The surface this binder covers on the conjugal transfer protein TrbA from Pasteurellaceae is long and varied. It takes in the N-terminus, a helix in the second half of the chain with its neighboring loops, and an extended stretch leading into a short C-terminal helix. The binder is a 92-residue minibinder with two helices.

Target sequence: MPYQELIACNVYAIMQSKNISQNALASKMGVSKSTLSLFMNCKTSPRLEFLSKLAFALDTPLSNLFLPQNLDKQAKYYYINLLANKDTTPETNKTTVIIDLTPEQIRKLQTII

Starting binder: SLIKYKRFKRFIEKRREAVRRQKEQDKRTFKVLRKKIKKFKKEGDKERLEFYQEIYESYKEDVKARNKRTARTDRLLEKELQKLKAKVIAAS

A model of the two together, with the target as the first chain:
């Protein structure tokens, strides 16, 4: 188990569920944006103090960062997308929602427009 | 009405831009995955190689499925747009 990638995936998943940006997370931790980015890209070996600040800023138990059984494919996708495309904006998230519309959603859209 | 037709057409155009952006993001994501797989294969890091290979295969299948859904959605939206266009023509 590559524990740094596991932790990064869990962190990203929690950020998405709580709608916390990477900038906001770095600010809450009192670290630079670049320091957090190096951690998320697994380019640093974080000390326990760093992980404790991270868990506290995310309002989650430290142990949740290490839970391999909660590492679903969506969390892994969010992690890889962070590496490839940098952090997403709220506007990008809204755009993703409109890409995959069911026939039911299309019918509802016609009533709103 | 012509207004409803124009609004629906604008929505479809914005959606097509979003689909194009998603495909560009997918391209960059695949590039990162391939680079990671190549790196850890060369380094003999089996644990990381397996981690990124599993993501790669799963992501590939999910992107394929998503592209089918977005193509189907596009066809359905275009069909509804043509219905609205026909109503505008009939009313003129």
């Amino acid at each position: 188990m590559p524990y740094q990638e596991l932790i990064a995936c869990n962190v990203y998943a929690i950020m998405q569920s709580k709608n916390i940006s990477q900038n906001a997370l770095a600010s809450k931790m009192g670290v630079s944006k670049s320091t957090l980015s190096l951690f998320m890209n697994c380019k640093t070996s974080p000390r326990l103090e760093f992980l404790s600040k991270l868990a506290f800023a995310l309002d989650t138990p430290l142990s949740n960062l290490f839970l391999p059984q909660n590492l679903d494919k969506q969390a892994k996708y969010y992690y890889i997308n962070l590496l490839a495309n940098k952090d997403t904006t709220p506007e990008t998230n809204k755009t993703t929602v409109i890409i995959d519309l069911t026939p039911e959603q299309i019918r509802k859209l016609q009533t709103i427009i | 009405s012509l207004i409803k037709y124009k609004r629906f057409k604008r929505f479809i155009e914005k959606r097509r831009e979003a689909v194009r952006r998603q495909k560009e993001q997918d391209k960059r994501t695949f590039k990162v995955l391939r680079k990671k797989i190549k790196k850890f294969k060369k380094e003999g890091d089996k644990e990381r190689l397996e981690f990124y290979q599993e993501i790669y295969e799963s992501y590939k299948e999910d992107v394929k499925a998503r592209n089918k859904r977005t193509a189907r959605t596009d066809r359905l939206l275009e069909k509804e747009l043509q219905k609205l266009k026909a109503k505008v023509i009939a009313a003129s």

Every structure and every effect on binding described here comes from computation, and none has been measured. The starting design has no reliably predicted binding position, and it serves as the current lead until a variant outranks it.

## Variant 1: positions 33, 48 and 76

L33->W/R48->K/L76->N ranks worse than the start. The binder gains a bulky aromatic in helix 1, while helix 2 swaps one positive side chain for another and a leucine for a polar amide. Neither design settles convincingly on the target, so there are no contacts to explain the difference.

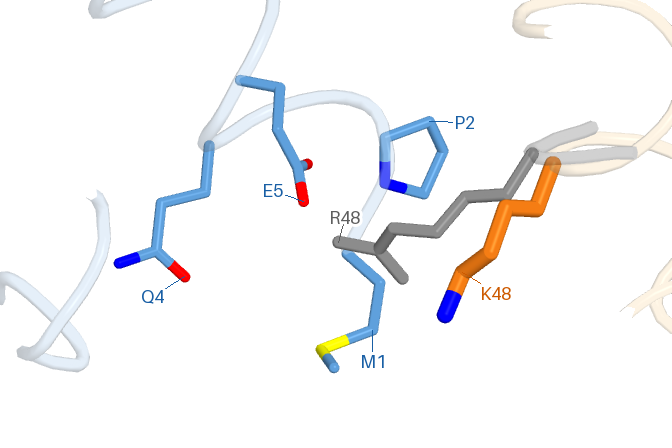
R48->K near target M1, P2, Q4 and E5, with the old side chain gray, the new one orange and the target's residues blue. Only one of the repeated predictions is pictured each time, with dashes for its possible hydrogen bonds; a bond that most other predictions lack is treated as absent in the text.

## Variant 2: positions 40, 55 and 58

F40->Y/I55->T/S58->M is favored by the calculation and becomes the current lead. A defined interface now appears. In helix 2, T55 rests against target I80, and M58 lies across target K73, K76 and Y77. A flexible methionine plausibly suits the aromatic ring and lysine stems better than a short serine does. Y40, in helix 1, makes no consistent contact. With the changes arriving together, none can take the credit.

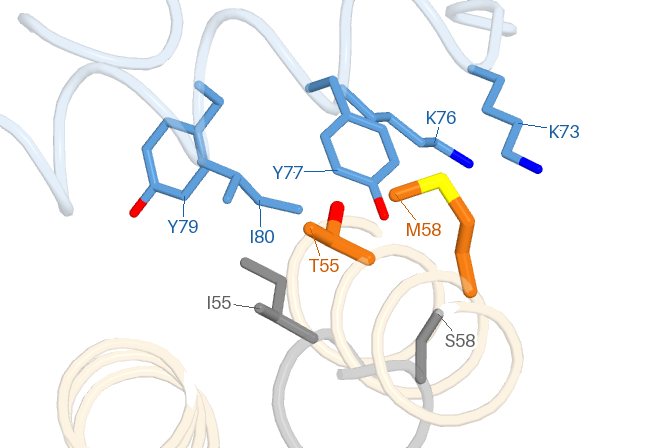
S58->M and I55->T beside target K73, K76, Y77, Y79 and I80.

## Variant 3: positions 18, 33, 54 and 62

A18->L/L33->P/E54->R/D62->S is predicted to bind more weakly, and its placement becomes uncertain. In the current lead, E54 forms a salt bridge with target K76, while D62 pairs with target K73 and hydrogen-bonds to target Y77. Arginine and serine can keep neither salt bridge. Proline may also distort helix 1 where L33 meets target L83, and leucine adds bulk where A18 grazes target T95 and V97. Any of these could contribute.

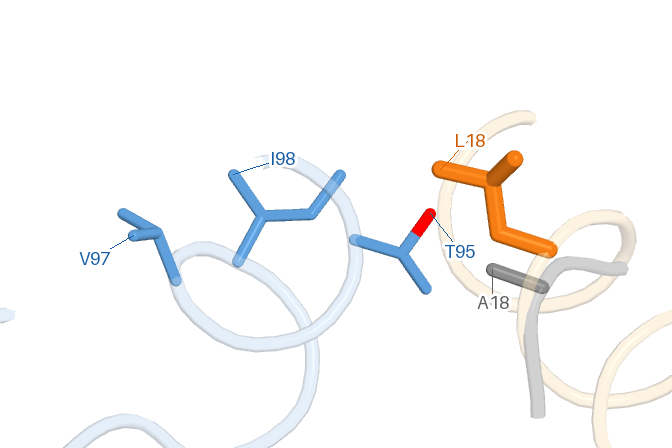
A18->L next to target T95, V97 and I98.

## Variant 4: position 76

L76->V ranks about level with the current lead, which stays. Late in helix 2, the leucine touches target P103 and I106, whereas the shorter valine reaches only I106. The contact with the proline seems to count for little.

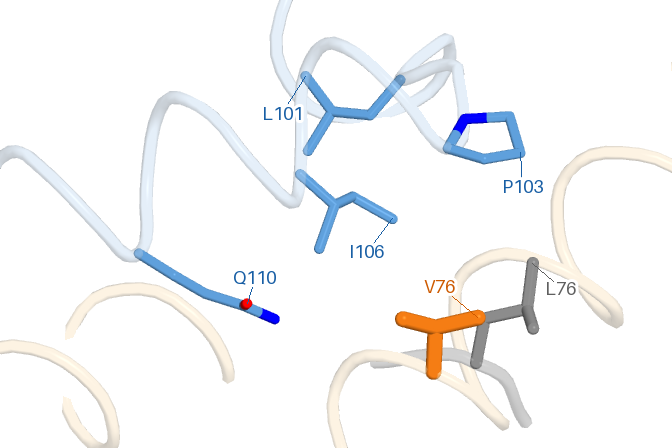
L76->V with target L101, P103, I106 and Q110.

## Variant 5: positions 4, 28, 33 and 51

K4->A/R28->K/L33->F/F51->A ranks far worse, with no dependable binding position left. In the current lead, the helix 2 residue F51 nestles among target L6, P68, L71 and Y79, a hydrophobic cluster that alanine is too small to span. K4 had been hydrogen-bonding to the backbone of target Q110, L33 touching target L83, and R28 brushing target D87 and T88. Losing the F51 ring is a reasonable suspect, but this variant does not isolate it.

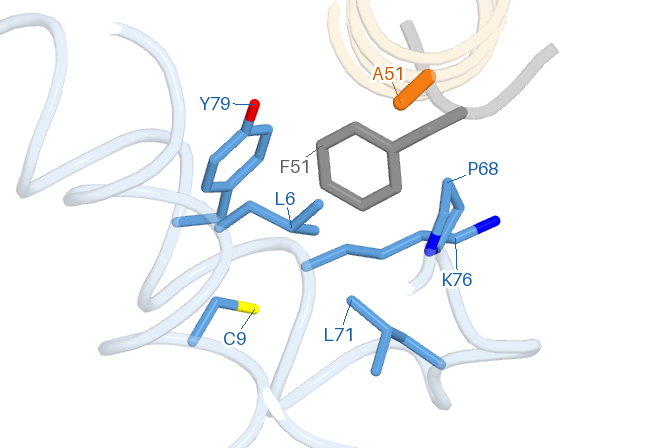
F51->A among target L6, C9, P68, L71, K76 and Y79.

## Variant 6: position 73

With T73->D the ranking hardly moves, and the change is not kept. The helix 2 threonine contacts target D100 and L101 and hydrogen-bonds to the L101 backbone. Aspartate sits against target I106 instead. Gains elsewhere, such as a hydrogen bond from binder Q25 to the backbone of target A84, may offset what is lost.

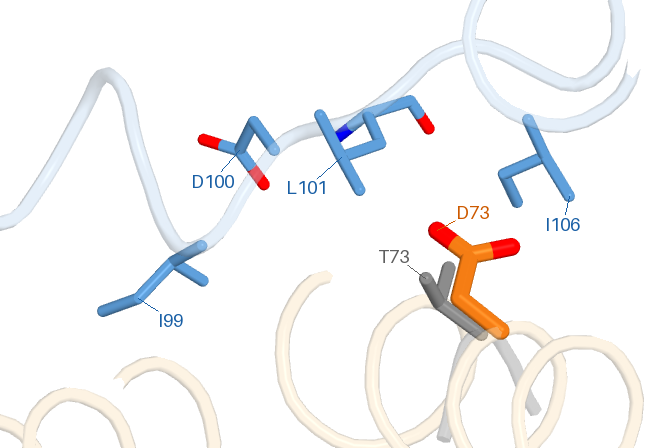
T73->D alongside target I99, D100, L101 and I106.

## Variant 7: position 55

T55->I is predicted to bind more tightly, making this the current lead. Threonine touches only target I80, while isoleucine also reaches target K76 and Y79. A larger, fully nonpolar side chain probably fits this face of the target helix better, even though binder F51 and Y52 give up contacts with target Y79. This restores the starting residue, which suggests that variant 2 advanced in spite of its threonine.

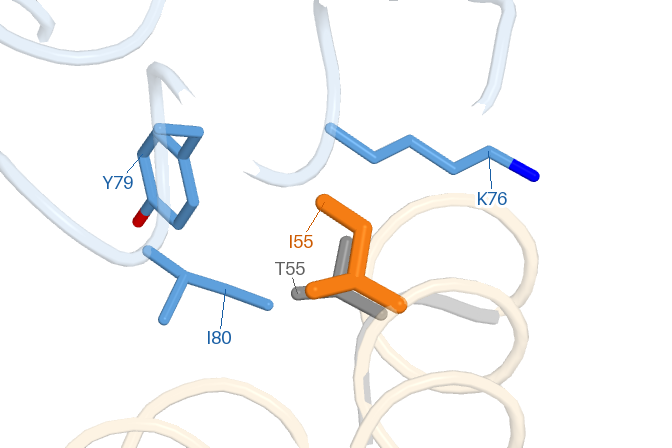
T55->I facing target K76, Y79 and I80.

## Variant 8: positions 15, 29, 58 and 70

The calculation shows no real preference for R15->W/T29->A/M58->G/T70->L, so the current lead stands. In helix 1, W15 keeps the arginine's hydrogen bond to the backbone of target I99, loses the one to target I98, and adds contact with target L101. G58 trades methionine's packing for a backbone hydrogen bond to target Y77. A29 remains peripheral, and L70 touches target I99 as threonine did. The binder also shifts, so gains and losses may be cancelling.

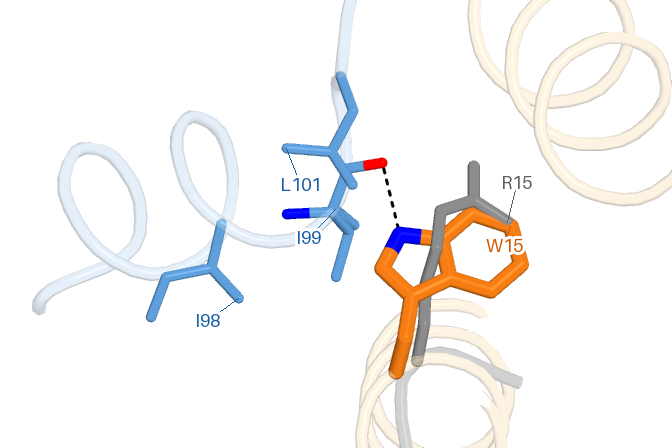
R15->W near target I98, I99 and L101.

## Variant 9: positions 48, 70 and 76

R48->K/T70->F/L76->M is strongly disfavored by the calculation, which can no longer place the binder reliably. R48 had been lying against target Y3 and P68 and hydrogen-bonding to the backbone of target F66. Lysine keeps the charge but lacks arginine's flat, multi-donor tip. Phenylalanine could crowd target I99, and methionine alters the contact with target P103 and I106. The cause remains unresolved.

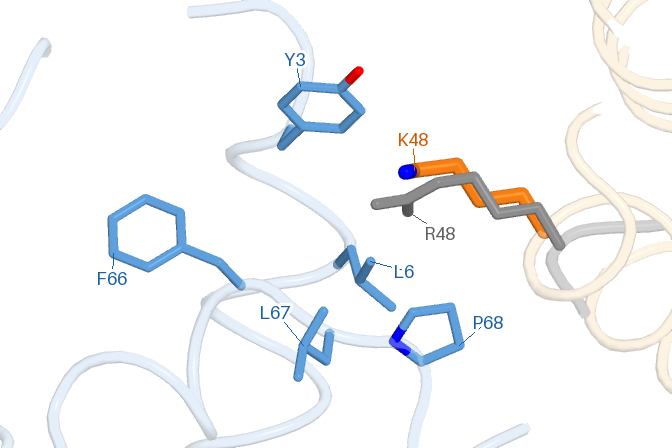
R48->K with target Y3, L6, F66, L67 and P68.

## Variant 10: positions 25, 51, 77 and 80

Q25->K/F51->L/L77->K/E80->D also ranks far worse and has no well-defined interface. Leucine offers target L6, P68 and L71 less surface than phenylalanine does. The lysines put charge where Q25 meets target A84 and where L77 meets target I106. Aspartate may be too short for the hydrogen bond that E80 makes to target Q110. These possible costs cannot be separated.

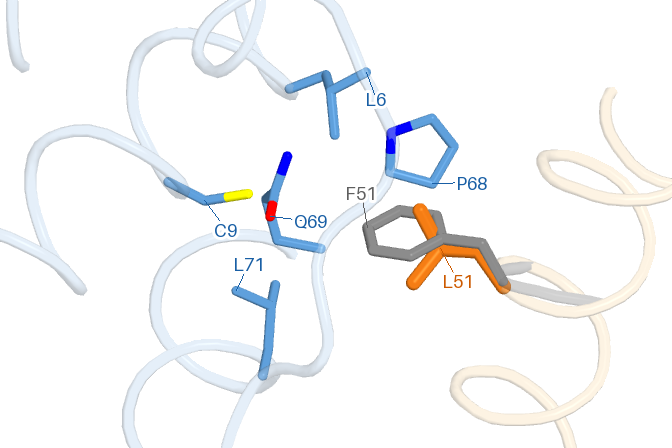
F51->L, with the variant laid onto the earlier design's pose, near target L6, C9, P68, Q69 and L71.

## Variant 11: positions 9, 11, 14 and 36

K9->R/F11->A/K14->P/K36->E ranks better, and all four helix 1 changes are carried forward. The altered residues themselves do little at the interface. R9 has no lasting contact, P14 skims target V97, and E36 brushes target M1 and P2, where lysine had brushed target Y79. A11 gives up most of phenylalanine's packing against target L101, L109 and I113.

Meanwhile, binder F8 gains target I106 and L109, and binder A18 gains target I99. Removing one ring may let its neighbor settle in, though no variant tests that alone.

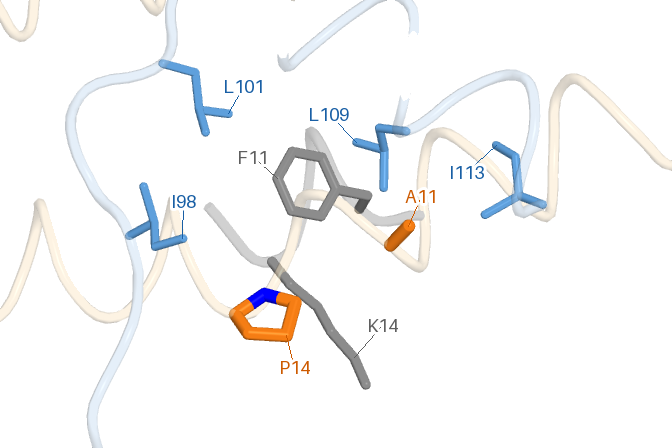
F11->A and K14->P beside target I98, L101, L109 and I113.

## Variant 12: positions 33, 70 and 77

Predicted binding is weaker for L33->A/T70->I/L77->Y. Y77 keeps the leucine's contacts with target L101 and I106, adding target P103 and a hydrogen bond to the L101 backbone. I70 engages target I98, and A33 only grazes target I80. However, the binder shifts, and its F8 loses target L109 and Q110. The local gains may come at the expense of the overall fit.

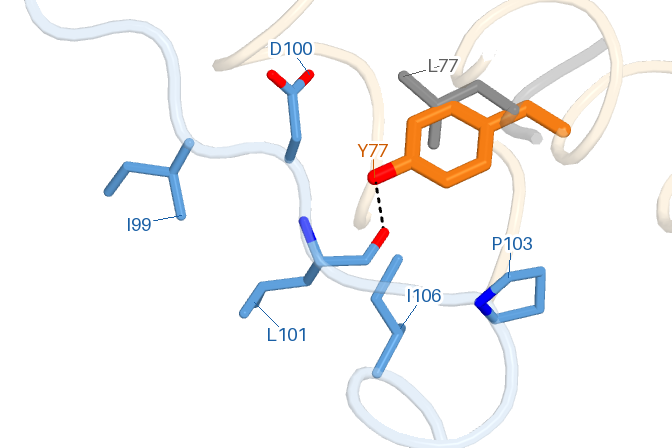
L77->Y with target I99, D100, L101, P103 and I106.

## Variant 13: position 80

E80->Y leaves predicted binding essentially unchanged and is not adopted. Near the end of helix 2, glutamate contacts target I106 and hydrogen-bonds to target Q110. Tyrosine instead lies along target L109, Q110 and I113, so the extra nonpolar packing seems a roughly even trade for the hydrogen bond.

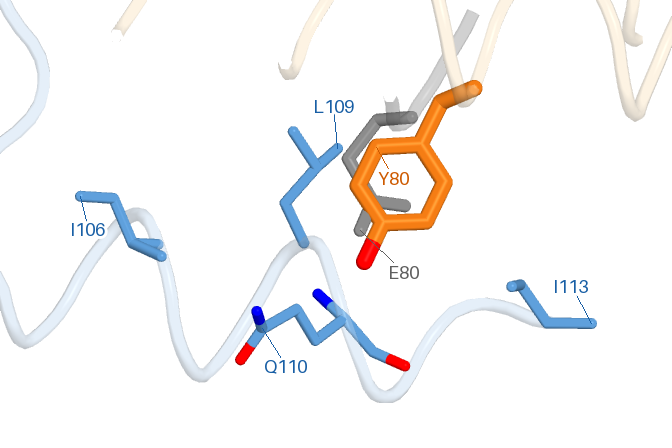
E80->Y against target I106, L109, Q110 and I113.

## Variant 14: position 40

Y40->G is predicted to bind far more weakly. In the current lead, this tyrosine hydrogen-bonds to the backbone of target M1, while glycine makes no stable contact. Binder F51 and Y52 also lose target M1, and binder E47 loses target P68. The tyrosine probably helps organize this whole corner, and glycine may additionally loosen the end of helix 1.

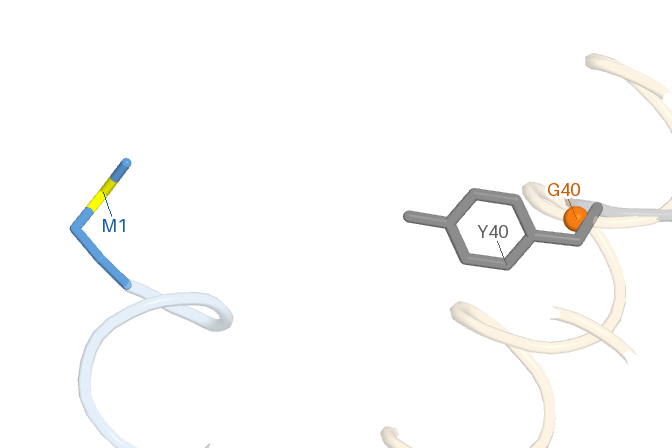
Y40->G next to target M1.

## Variant 15: positions 12, 36 and 77

I12->L/E36->K/L77->F falls far below the current lead in the ranking. L12 loses isoleucine's light touch on target L109, and K36 turns from target M1 and P2 back toward target Y79. F77 keeps target I106 but exchanges target L101 for T102 and P103. The binder shifts, its F8 loses target L109 and I113, and its Y40 loses the hydrogen bond to target M1. As in variant 12, a ring at 77 accompanies a displaced F8, although other changes are present both times.

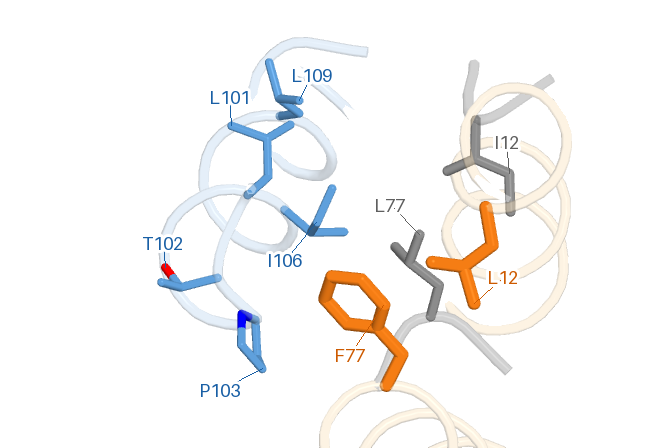
L77->F and I12->L near target L101, T102, P103, I106 and L109.

## Variant 16: position 51

F51->M is disfavored by the calculation. In the current lead, the ring contacts target M1, L6, P68, L71 and Y79, of which methionine retains only L6 and P68. Binder Y40 again loses its hydrogen bond to target M1. Hydrophobicity alone appears insufficient here, probably because the site suits a broad, flat ring.

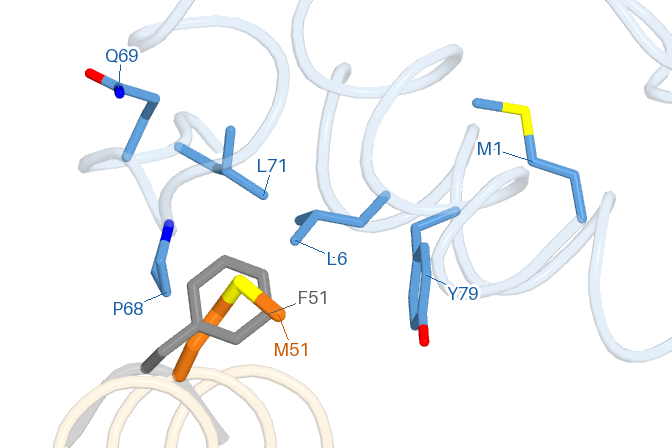
F51->M among target M1, L6, P68, Q69, L71 and Y79.

## Variant 17: position 51

F51->N ranks worse than the current lead. The small polar amide makes only glancing contact with target P68 and Q69, and binder Y40, R48 and Y52 all lose their contacts with target M1. New interactions with target Y3 do not appear to compensate. Together with the methionine result, this suggests that F51 helps hold the target's N-terminus against the binder.

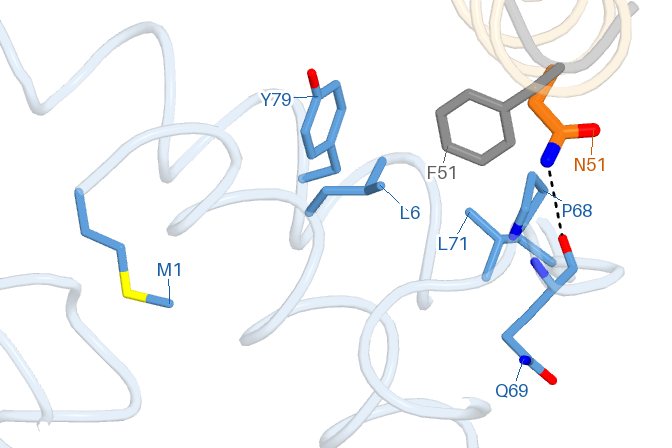
F51->N with target M1, L6, P68, Q69, L71 and Y79.

## Variant 18: position 29

T29->V is predicted to bind more tightly and takes over as the current lead. The helix 1 threonine contacts target I80, while valine contacts target I80, L83 and A84. The side chains have nearly the same shape, so the gain likely comes from replacing a hydroxyl with a methyl against a nonpolar patch.

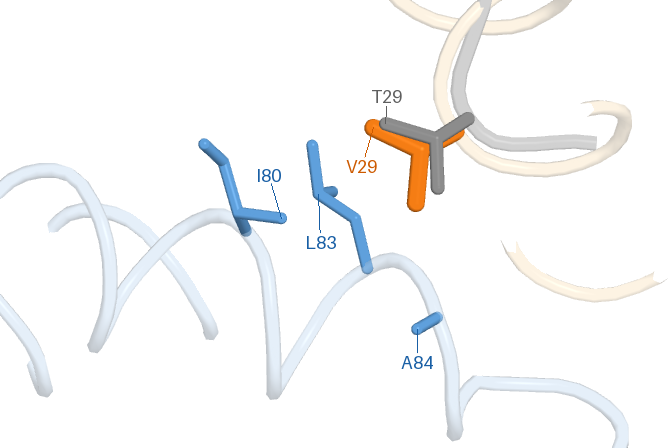
T29->V facing target I80, L83 and A84.

## What the predictions favor

Variant 18 is the best design overall, ranking far better than the start and with a confidently modelled interface. It carries K9->R/F11->A/K14->P/T29->V/K36->E/F40->Y/S58->M.

Final binder: SLIKYKRFRRAIEPRREAVRRQKEQDKRVFKVLRKEIKKYKKEGDKERLEFYQEIYEMYKEDVKARNKRTARTDRLLEKELQKLKAKVIAAS

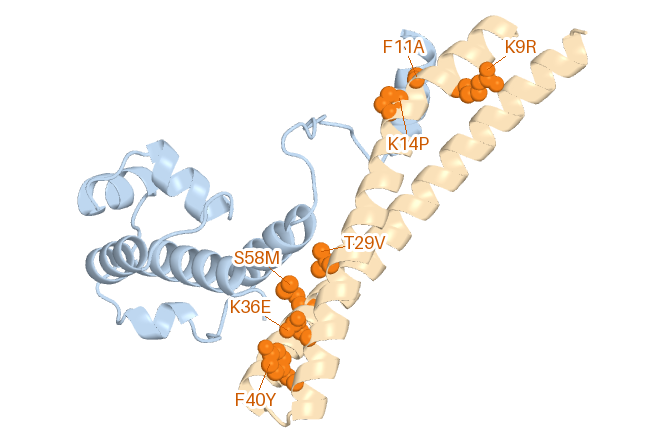
The whole final complex, with the target pale blue, the binder pale orange and side chains that differ from the start as orange spheres.

Single changes give the clearest guidance. The predictions favor phenylalanine at binder position 51, among target M1, L6, P68, L71 and Y79, with tyrosine at 40 hydrogen-bonding to the target M1 backbone. Around target I80, they prefer branched nonpolar side chains to threonine: isoleucine at 55 and valine at 29.

Other contacts are present in the final model but have not been tested alone. Binder E54 and D62 pair with target K76 and K73, M58 lies against target Y77, and R15 hydrogen-bonds to the backbone of target I99. Binder F8 and L77 cover the hydrophobic surface around target I106, with a small alanine at 11. Positions 73, 76 and 80 each tolerate the one substitution tried in isolation.

The calculation argues against losing the ring at 51, putting glycine at 40, or presenting a hydroxyl to the patch around target I80. More tentatively, it disfavors removing the acids that face the target's lysines and placing an aromatic at 77, where added contacts come with a shifted, lower-ranked fit.